# Recognizing a charged helical surface with a nanobody

A surface that mixes charged and nonpolar side chains poses a chemical problem: a binder must cover the nonpolar patches while giving partners to the charges it shields from water. The target here, a winged helix-turn-helix transcriptional regulator from Bacillota, presents such a surface.

Target sequence: MKNERKDLIVKYIEVNDCITNKEARKLLGLADSTTKRMLNEMVKEDILKIEGERKARKYLLSKR

Starting nanobody (VHH): QVQLVESGGGLVQAGGSLRLSCAASRSDSSIYSMGWYRQAPGKQRELVADIYRFGYTYYADSVKGRFTIARDNAKNTAYLQMNSLKPEDTAVYYCNARLYGRSGRQLWGQGTQVTVSS

This is the structural model for those sequences.
């Protein structure tokens, strides 16, 4: 089975422009550590990029 | 640059079936969704169906249960199986792809006429 969780993150960002860790946790119903790991994977895969620091940290679709 | 190559349109009687294909001209891992929009004369272009890289699908209410979208990531190709066609499905169907990495831009096919006669 394909991991549709990443698709849901992308779809959320298409509507909302960005996503935070908290929003991703709520959207997917996952533990904090699992959510952070997946978002970091998506950044490493150049699907997402990070903007902002600490409380302002958010994830956007990557641009090159 | 990547282009979308469409095929599969045509004329069919009501109740019939058609299968549309849309292939990316080269492998491009930045494509995260593929789908079809359609536009009938005098109407706005509307989303018909799309499929995301890992299998999430969307269908417009007007086509649910009749149309099925699938994606072959190895071939960078999407397919739209259109069953139980109605005259109201008559439109130009445009393949669409969305990309991440470079800009989040969209790609559009040239459009394929689908005509459903009564």
């Amino acid at each position: 089975m394909k991991n549709e969780r990443k698709d849901l993150i992308v779809k959320y960002i298409e509507v909302n422009d960005c996503i935070t860790n908290k929003e991703a946790r709520k959207l997917l119903g996952l533990a904090d550590s699992t959510t952070k790991r997946m978002l970091n994977e998506m950044v490493k895969e150049d699907i997402l990029k990070i903007e902002g620091e600490r409380k302002a940290r958010k994830y956007l679709l990557s641009k090159r | 640059q990547v282009q979308l190559v469409e095929s599969g349109g045509g004329l069919v009687q009501a109740g019939g079936s058609l299968r549309l294909s849309c292939a990316a001209s080269r492998s491009d891992s930045s494509i995260y969704s593929m789908g079809w929009y359609r536009q009938a004369p005098g109407k706005q272009r509307e989303l018909v169906a799309d499929i995301y890289r890992f299998g999430y699908t969307y269908y417009a209410d007007s086509v649910k249960g009749r149309f099925t979208i699938a994606r072959d990531n190895a071939k960078n190709t999407a397919y739209l199986q259109m069953n139980s066609l109605k005259p109201e499905d008559t439109a130009v169907y445009y393949c669409n792809a969305r990309l991440y990495g470079r800009s989040g831009r969209q790609l559009w096919g040239q459009g394929t006429q689908v005509t459903v006669s009564s």

All structures and binding effects described here come from computation rather than measurement. Numbering is sequential along each chain, and residues belong to the nanobody unless assigned to the target. Each design modifies the template, the best sequence so far, in its binding loops, CDR1 to CDR3.

## The side chains around target Glu14

The first design changes Tyr32 to Asn, Arg98 to Tyr, Tyr100 to His and Arg102 to Ile. In the template, Tyr32 of CDR1 hydrogen-bonds to target Glu14 and Arg98 of CDR3 forms a salt bridge with it, while Tyr100 rests on target Ile47 and Arg102 grazes target Arg64. Predicted affinity is lower, and no reliable binding geometry emerges. Removing two partners of the same carboxylate may be responsible.

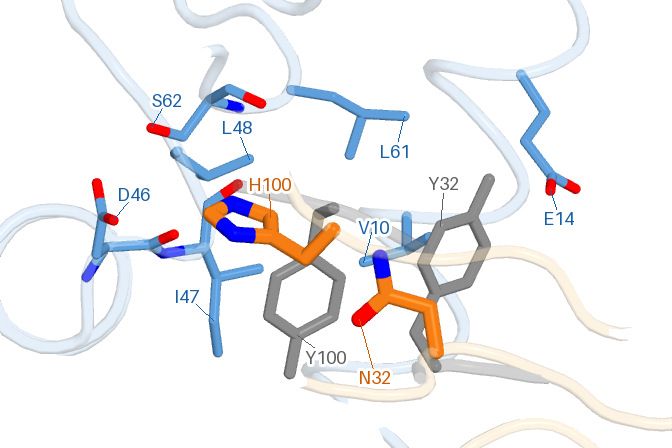
Tyr100 to His and Tyr32 to Asn are overlaid on the template pose near target Val10, Glu14 and Ile47, with old side chains gray, new ones orange and target residues blue. In every panel, a dashed line is a polar contact in that particular model; the text follows the consensus of the predictions, so the two can differ.

Next come Tyr52 to Ser and Ser103 to Ala. Tyr52, in CDR2, lies against target Asp7, Lys11 and Glu14, hydrogen-bonding to the last; Ser103 brushes target Lys63. Predicted binding is essentially unchanged, and the template stays. The nanobody sits differently, with Ser52 bonding to target Glu14, which may offset the missing ring.

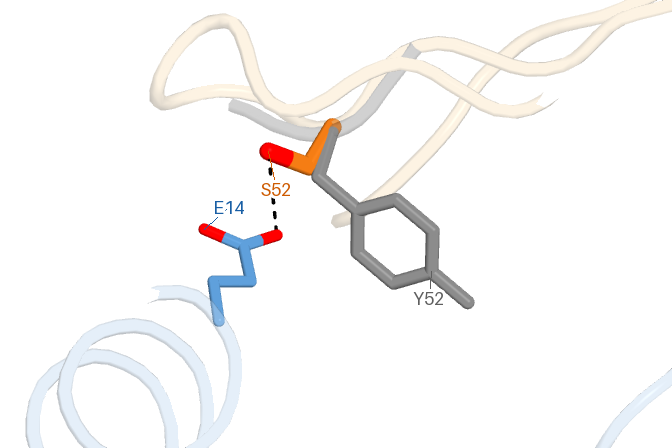
Tyr52 to Ser is shown beside target Glu14, with the old binder overlaid on the new pose.

Tyr52 to Asn replaces the same ring, together with Gly101 to Ala, where the backbone hydrogen-bonds to those of target Ser62 and Arg64. The pair is predicted to impair binding. The complex is too uncertain to show which substitution matters.

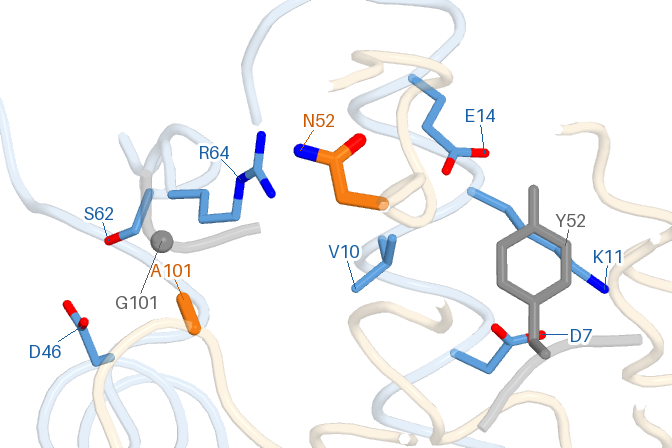
Gly101 to Ala and Tyr52 to Asn appear with target Asp7, Glu14, Ser62 and Arg64.

Arg98 to Glu and Tyr100 to Trp alter the contacts with target Glu14 and Ile47, respectively. Predicted affinity decreases. No dependable structure results, but turning a salt bridge into two neighboring negative charges is a plausible cost.

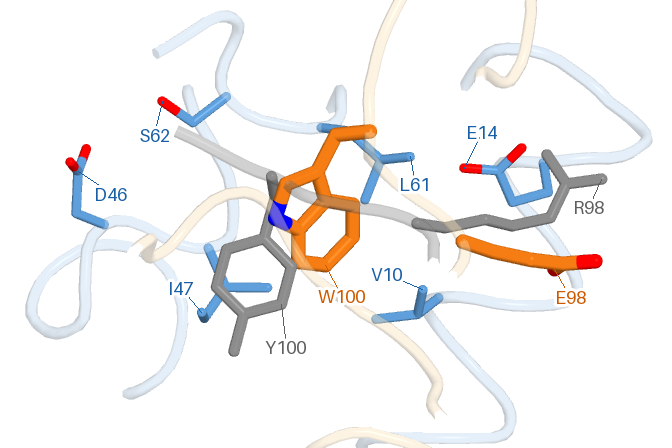
Tyr100 to Trp and Arg98 to Glu appear with target Val10, Glu14 and Ile47.

## The patches at target Leu8 and Ile47

Tyr56 to Val and Tyr100 to Ile replace two rings, the first lying on target Asp7, Leu8 and Lys11, the second on target Ile47. Predicted affinity is much higher, and this design becomes the template. Val56 meets target Glu4, Asp7 and Leu8, Ile100 keeps the contact with target Ile47, and Tyr32 moves its hydrogen bond from target Glu14 to target Asp7. Compact aliphatic groups may seat better here, though neither substitution can be credited alone.

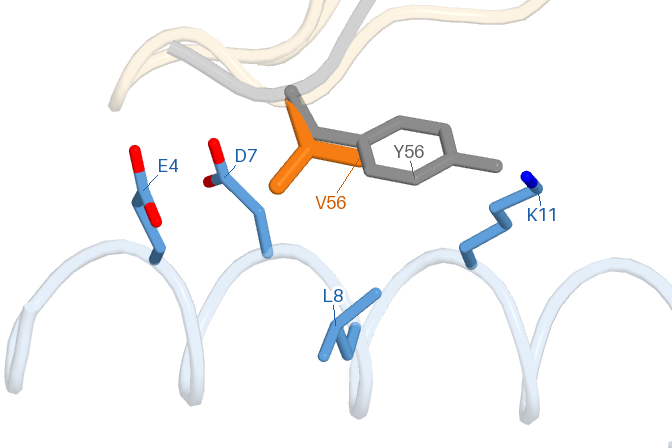
Tyr56 to Val is shown against target Glu4, Asp7, Leu8 and Lys11.

Thr57 to Lys changes a residue that skims target Lys11, while Ile100 to Trp enlarges the partner of target Ile47. The design comes out behind in the prediction. Lys57 finds no lasting contact; Trp100 still reaches target Ile47, but Tyr32 returns to target Glu14. A bulky ring at 100 may restore the earlier arrangement.

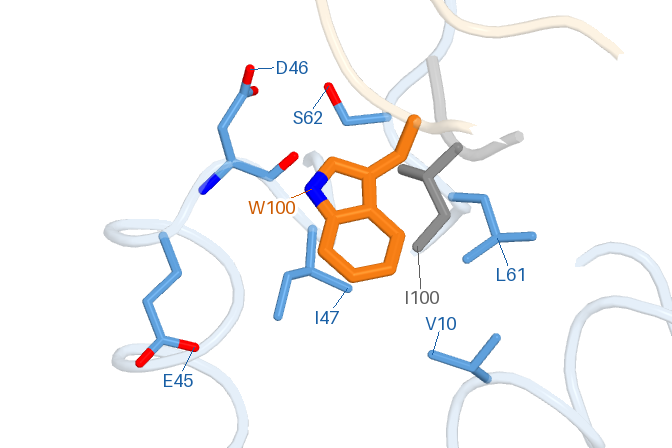
Ile100 to Trp is shown near target Val10, Ile47 and Leu61.

Val56 to Tyr and Ile100 to Arg replace the aliphatic groups on target Leu8 and Ile47. Predicted binding is sharply reduced, and the nanobody cannot be placed reliably. Added bulk at both patches, with a charge at one, probably fits poorly.

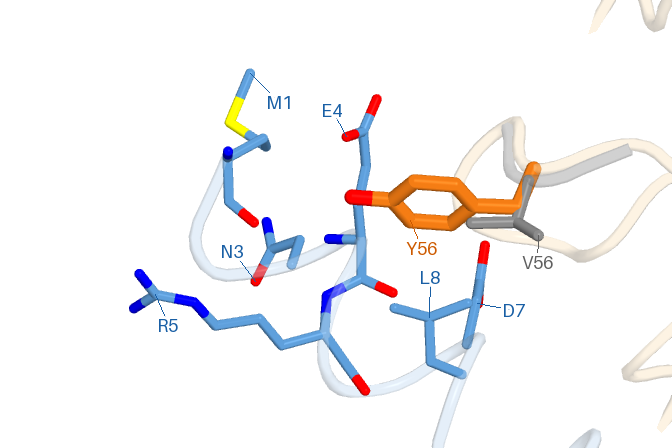
Val56 to Tyr is overlaid on the template pose near target Glu4, Asp7 and Leu8.

## The CDR2 turn and the CDR3 edge

One design combines Tyr52 to Phe, Phe54 to Pro, Gly55 to Ala and Arg102 to Ser. Tyr52 bonds to target Glu14, the backbones of Phe54 and Gly55 bond to target Asp7, and Arg102 leans on target Arg64. Predicted affinity falls steeply, with no trustworthy geometry. Proline lacks an amide hydrogen, so it may break the turn's hold on the aspartate.

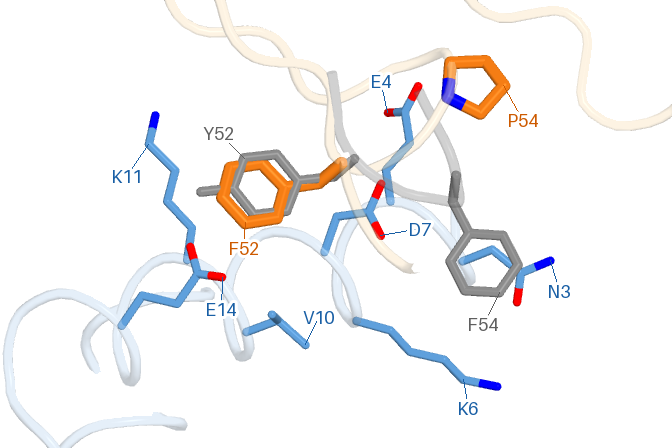
Tyr52 to Phe and Phe54 to Pro are overlaid on the template pose near target Asn3, Lys6, Asp7 and Glu14.

Ile100 to Trp recurs with Arg102 to Asp, changing the partners of target Ile47 and Arg64. This design comes out far behind in the prediction, its placement unresolved. Tryptophan cost less alongside Lys57, which suggests that Asp102 adds a penalty.

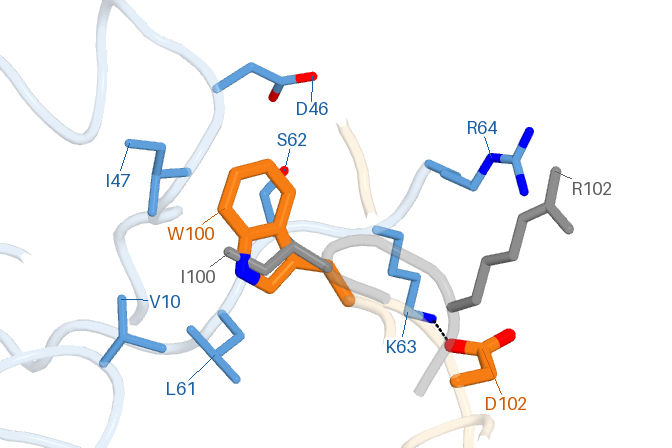
Ile100 to Trp and Arg102 to Asp appear with target Ile47, Lys63 and Arg64.

Tyr58 to Phe, Arg98 to Gly, Ile100 to Tyr and Arg105 to Lys come together. Tyr58 grazes target Lys11, Arg98 pairs with target Glu14, Ile100 covers target Ile47, and Arg105 has no regular partner. Predicted affinity is much lower. Without a credible complex, the lost salt bridge and restored ring are only likely causes.

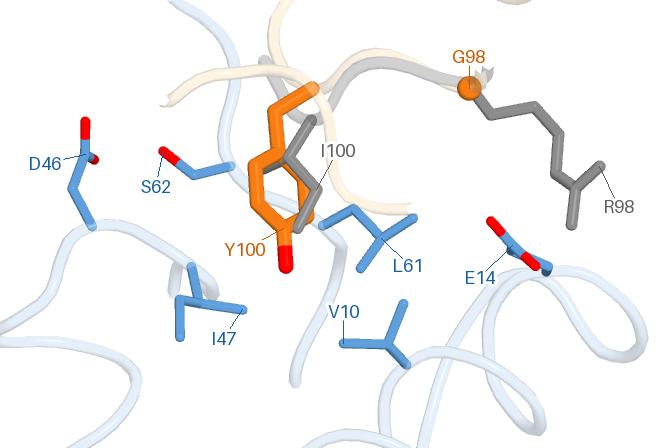
Ile100 to Tyr and Arg98 to Gly are overlaid on the template pose near target Glu14 and Ile47.

Ser30 to Glu alters a CDR1 residue with no stable target contact, and Ile100 to Leu moves a branch of the side chain on target Ile47. Predicted binding is reduced. Glu30 stays unengaged, Leu100 only brushes the patch, and Gly101 loses its backbone bond to target Arg64. Shape seems to matter at 100, although the added charge could also contribute.

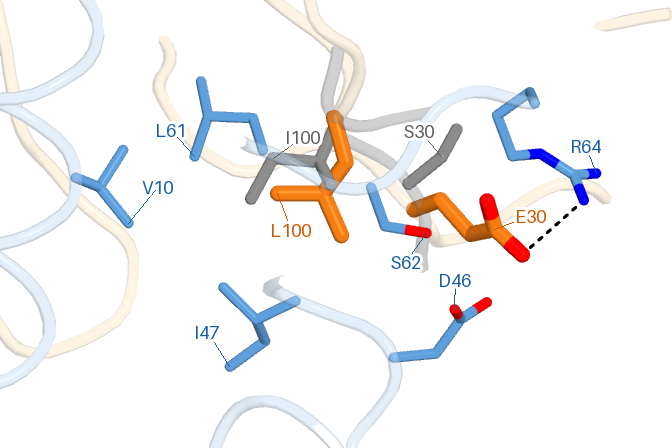
Ile100 to Leu and Ser30 to Glu appear with target Asp46, Ile47 and Ser62.

## The helix face around target Lys11

Ser30 to Arg changes that same unengaged position, while Tyr52 to Ile removes the ring spanning target Asp7, Val10, Lys11 and Glu14. Predicted affinity decreases greatly, and no convincing pose is found. A β-branched residue may fit badly at 52, but the arginine's effect cannot be separated.

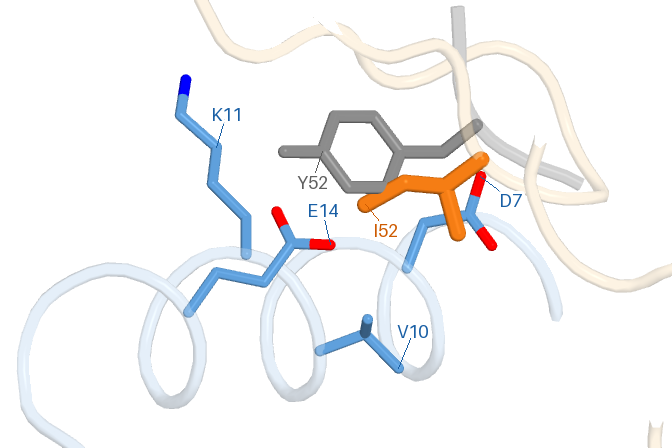
Tyr52 to Ile is shown with target Asp7, Val10, Lys11 and Glu14.

Val56 to Leu lengthens the side chain on target Glu4, Asp7 and Leu8, and Leu99 to Ser changes one with no persistent target contact. Predicted binding is improved, and both enter the template. Leu56 reaches target Lys11 while retaining target Asp7 and Leu8, and Ser33 gains a hydrogen bond to target Glu14. The longer reach may help, though Ser99, still without a partner, could act through loop shape.

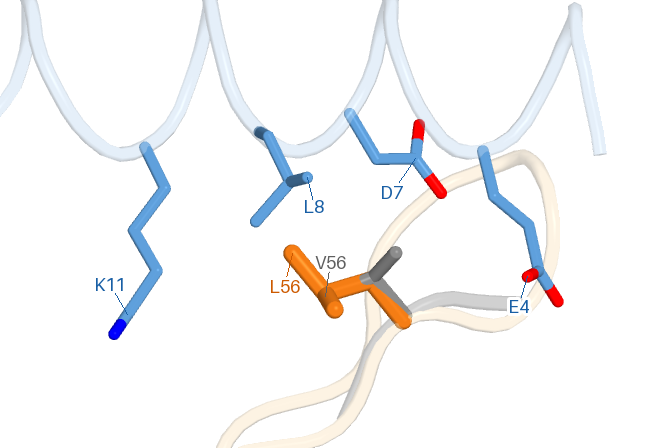
Val56 to Leu is shown against target Glu4, Asp7, Leu8 and Lys11.

Tyr52 to Phe, Gly55 to Ser, Ile100 to Thr and Gly101 to Glu follow. Tyr52 and Gly55 bond to target Glu14 and Asp7, respectively; Ile100 covers target Val10 and Ile47, and Gly101 skims target Ser62. Predicted affinity is lower, despite new backbone bonds to target Ser62. Phe52 lacks the hydrogen bond, Thr100 leaves target Val10, and Leu56 leaves target Lys11. Poorer nonpolar packing may outweigh the gains.

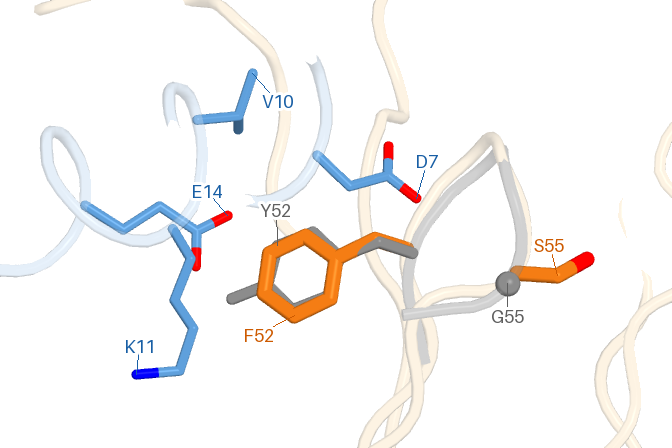
Tyr52 to Phe and Gly55 to Ser appear with target Asp7, Val10, Lys11 and Glu14.

Tyr52 to Met replaces the ring bonded to target Glu14, and Arg105 to Lys changes an unengaged residue. Predicted affinity stays about level, so the template is retained. Met52 lies on target Asp7 and Val10, and Phe54 gains target Ile47. This packing may compensate for the bonds that positions 52 and 33 no longer make to target Glu14.

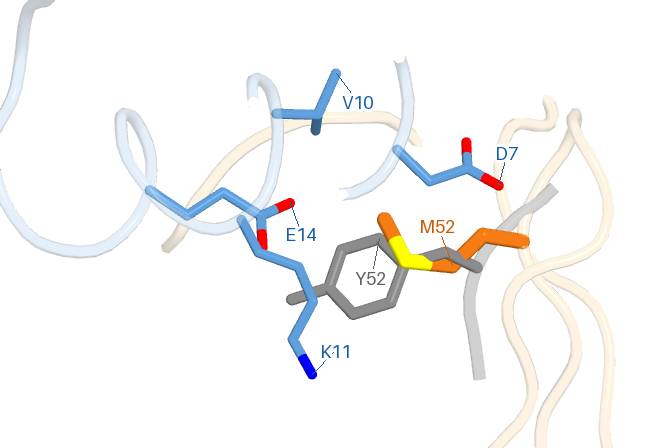
Tyr52 to Met is shown with target Asp7, Val10, Lys11 and Glu14.

Tyr52 to Met and Arg105 to Lys are then joined by Tyr58 to Ser and Ser103 to Asp. Tyr58 makes only glancing contact with target Lys11, and Ser103 has no consistent partner. Predicted affinity increases, and all four are kept. Ser58 hydrogen-bonds to target Lys11, Asp103 brushes target Lys63, and Gly101 and Arg102 bond to target Glu14, while Ile100 leaves target Ile47. Comparison with the preceding design points to Ser58, Asp103 or both, perhaps through better pairing with the target's lysines.

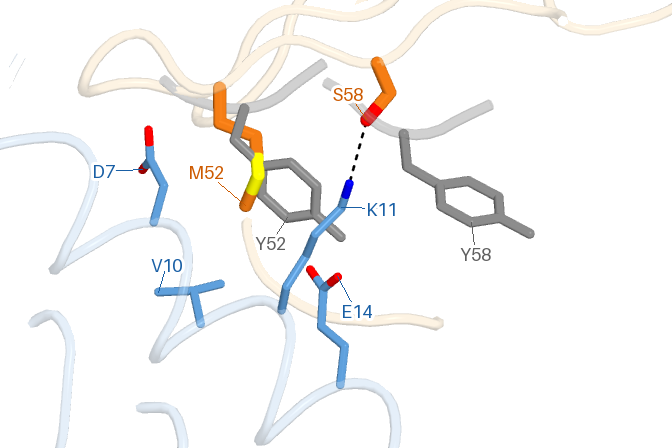
Tyr52 to Met and Tyr58 to Ser appear with target Asp7, Val10, Lys11 and Glu14.

## The whole interface

This last design is the best overall, with a confidently modelled interface and much higher predicted affinity than the starting nanobody.

Final sequence: QVQLVESGGGLVQAGGSLRLSCAASRSDSSIYSMGWYRQAPGKQRELVADIMRFGLTSYADSVKGRFTIARDNAKNTAYLQMNSLKPEDTAVYYCNARSIGRDGKQLWGQGTQVTVSS

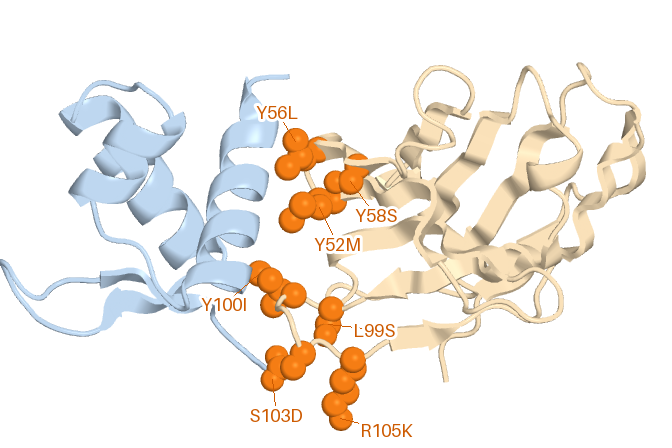
The final complex shows the target in pale blue and the binder in pale orange, with side chains that differ from the start as orange spheres.

The predictions favor a CDR2 turn whose backbone at 54 to 56 holds target Asp7, supported by Tyr32. Other target charges receive polar partners: Arg98 for target Glu14, Ser58 for target Lys11 and Arg102 for target Asp17.

Between these bonds, they favor closely fitted nonpolar groups: leucine at 56 over target Leu8, phenylalanine at 54 reaching target Ile47, and isoleucine at 100 against target Val10 and Leu61. Position 52 accepts methionine as well as tyrosine, so its hydrogen bond appears dispensable.

They disfavor aromatic or charged residues at 100, loss of Arg98 or Arg102, and proline in the CDR2 turn. Because every design carries several substitutions, these preferences remain inferences from combinations.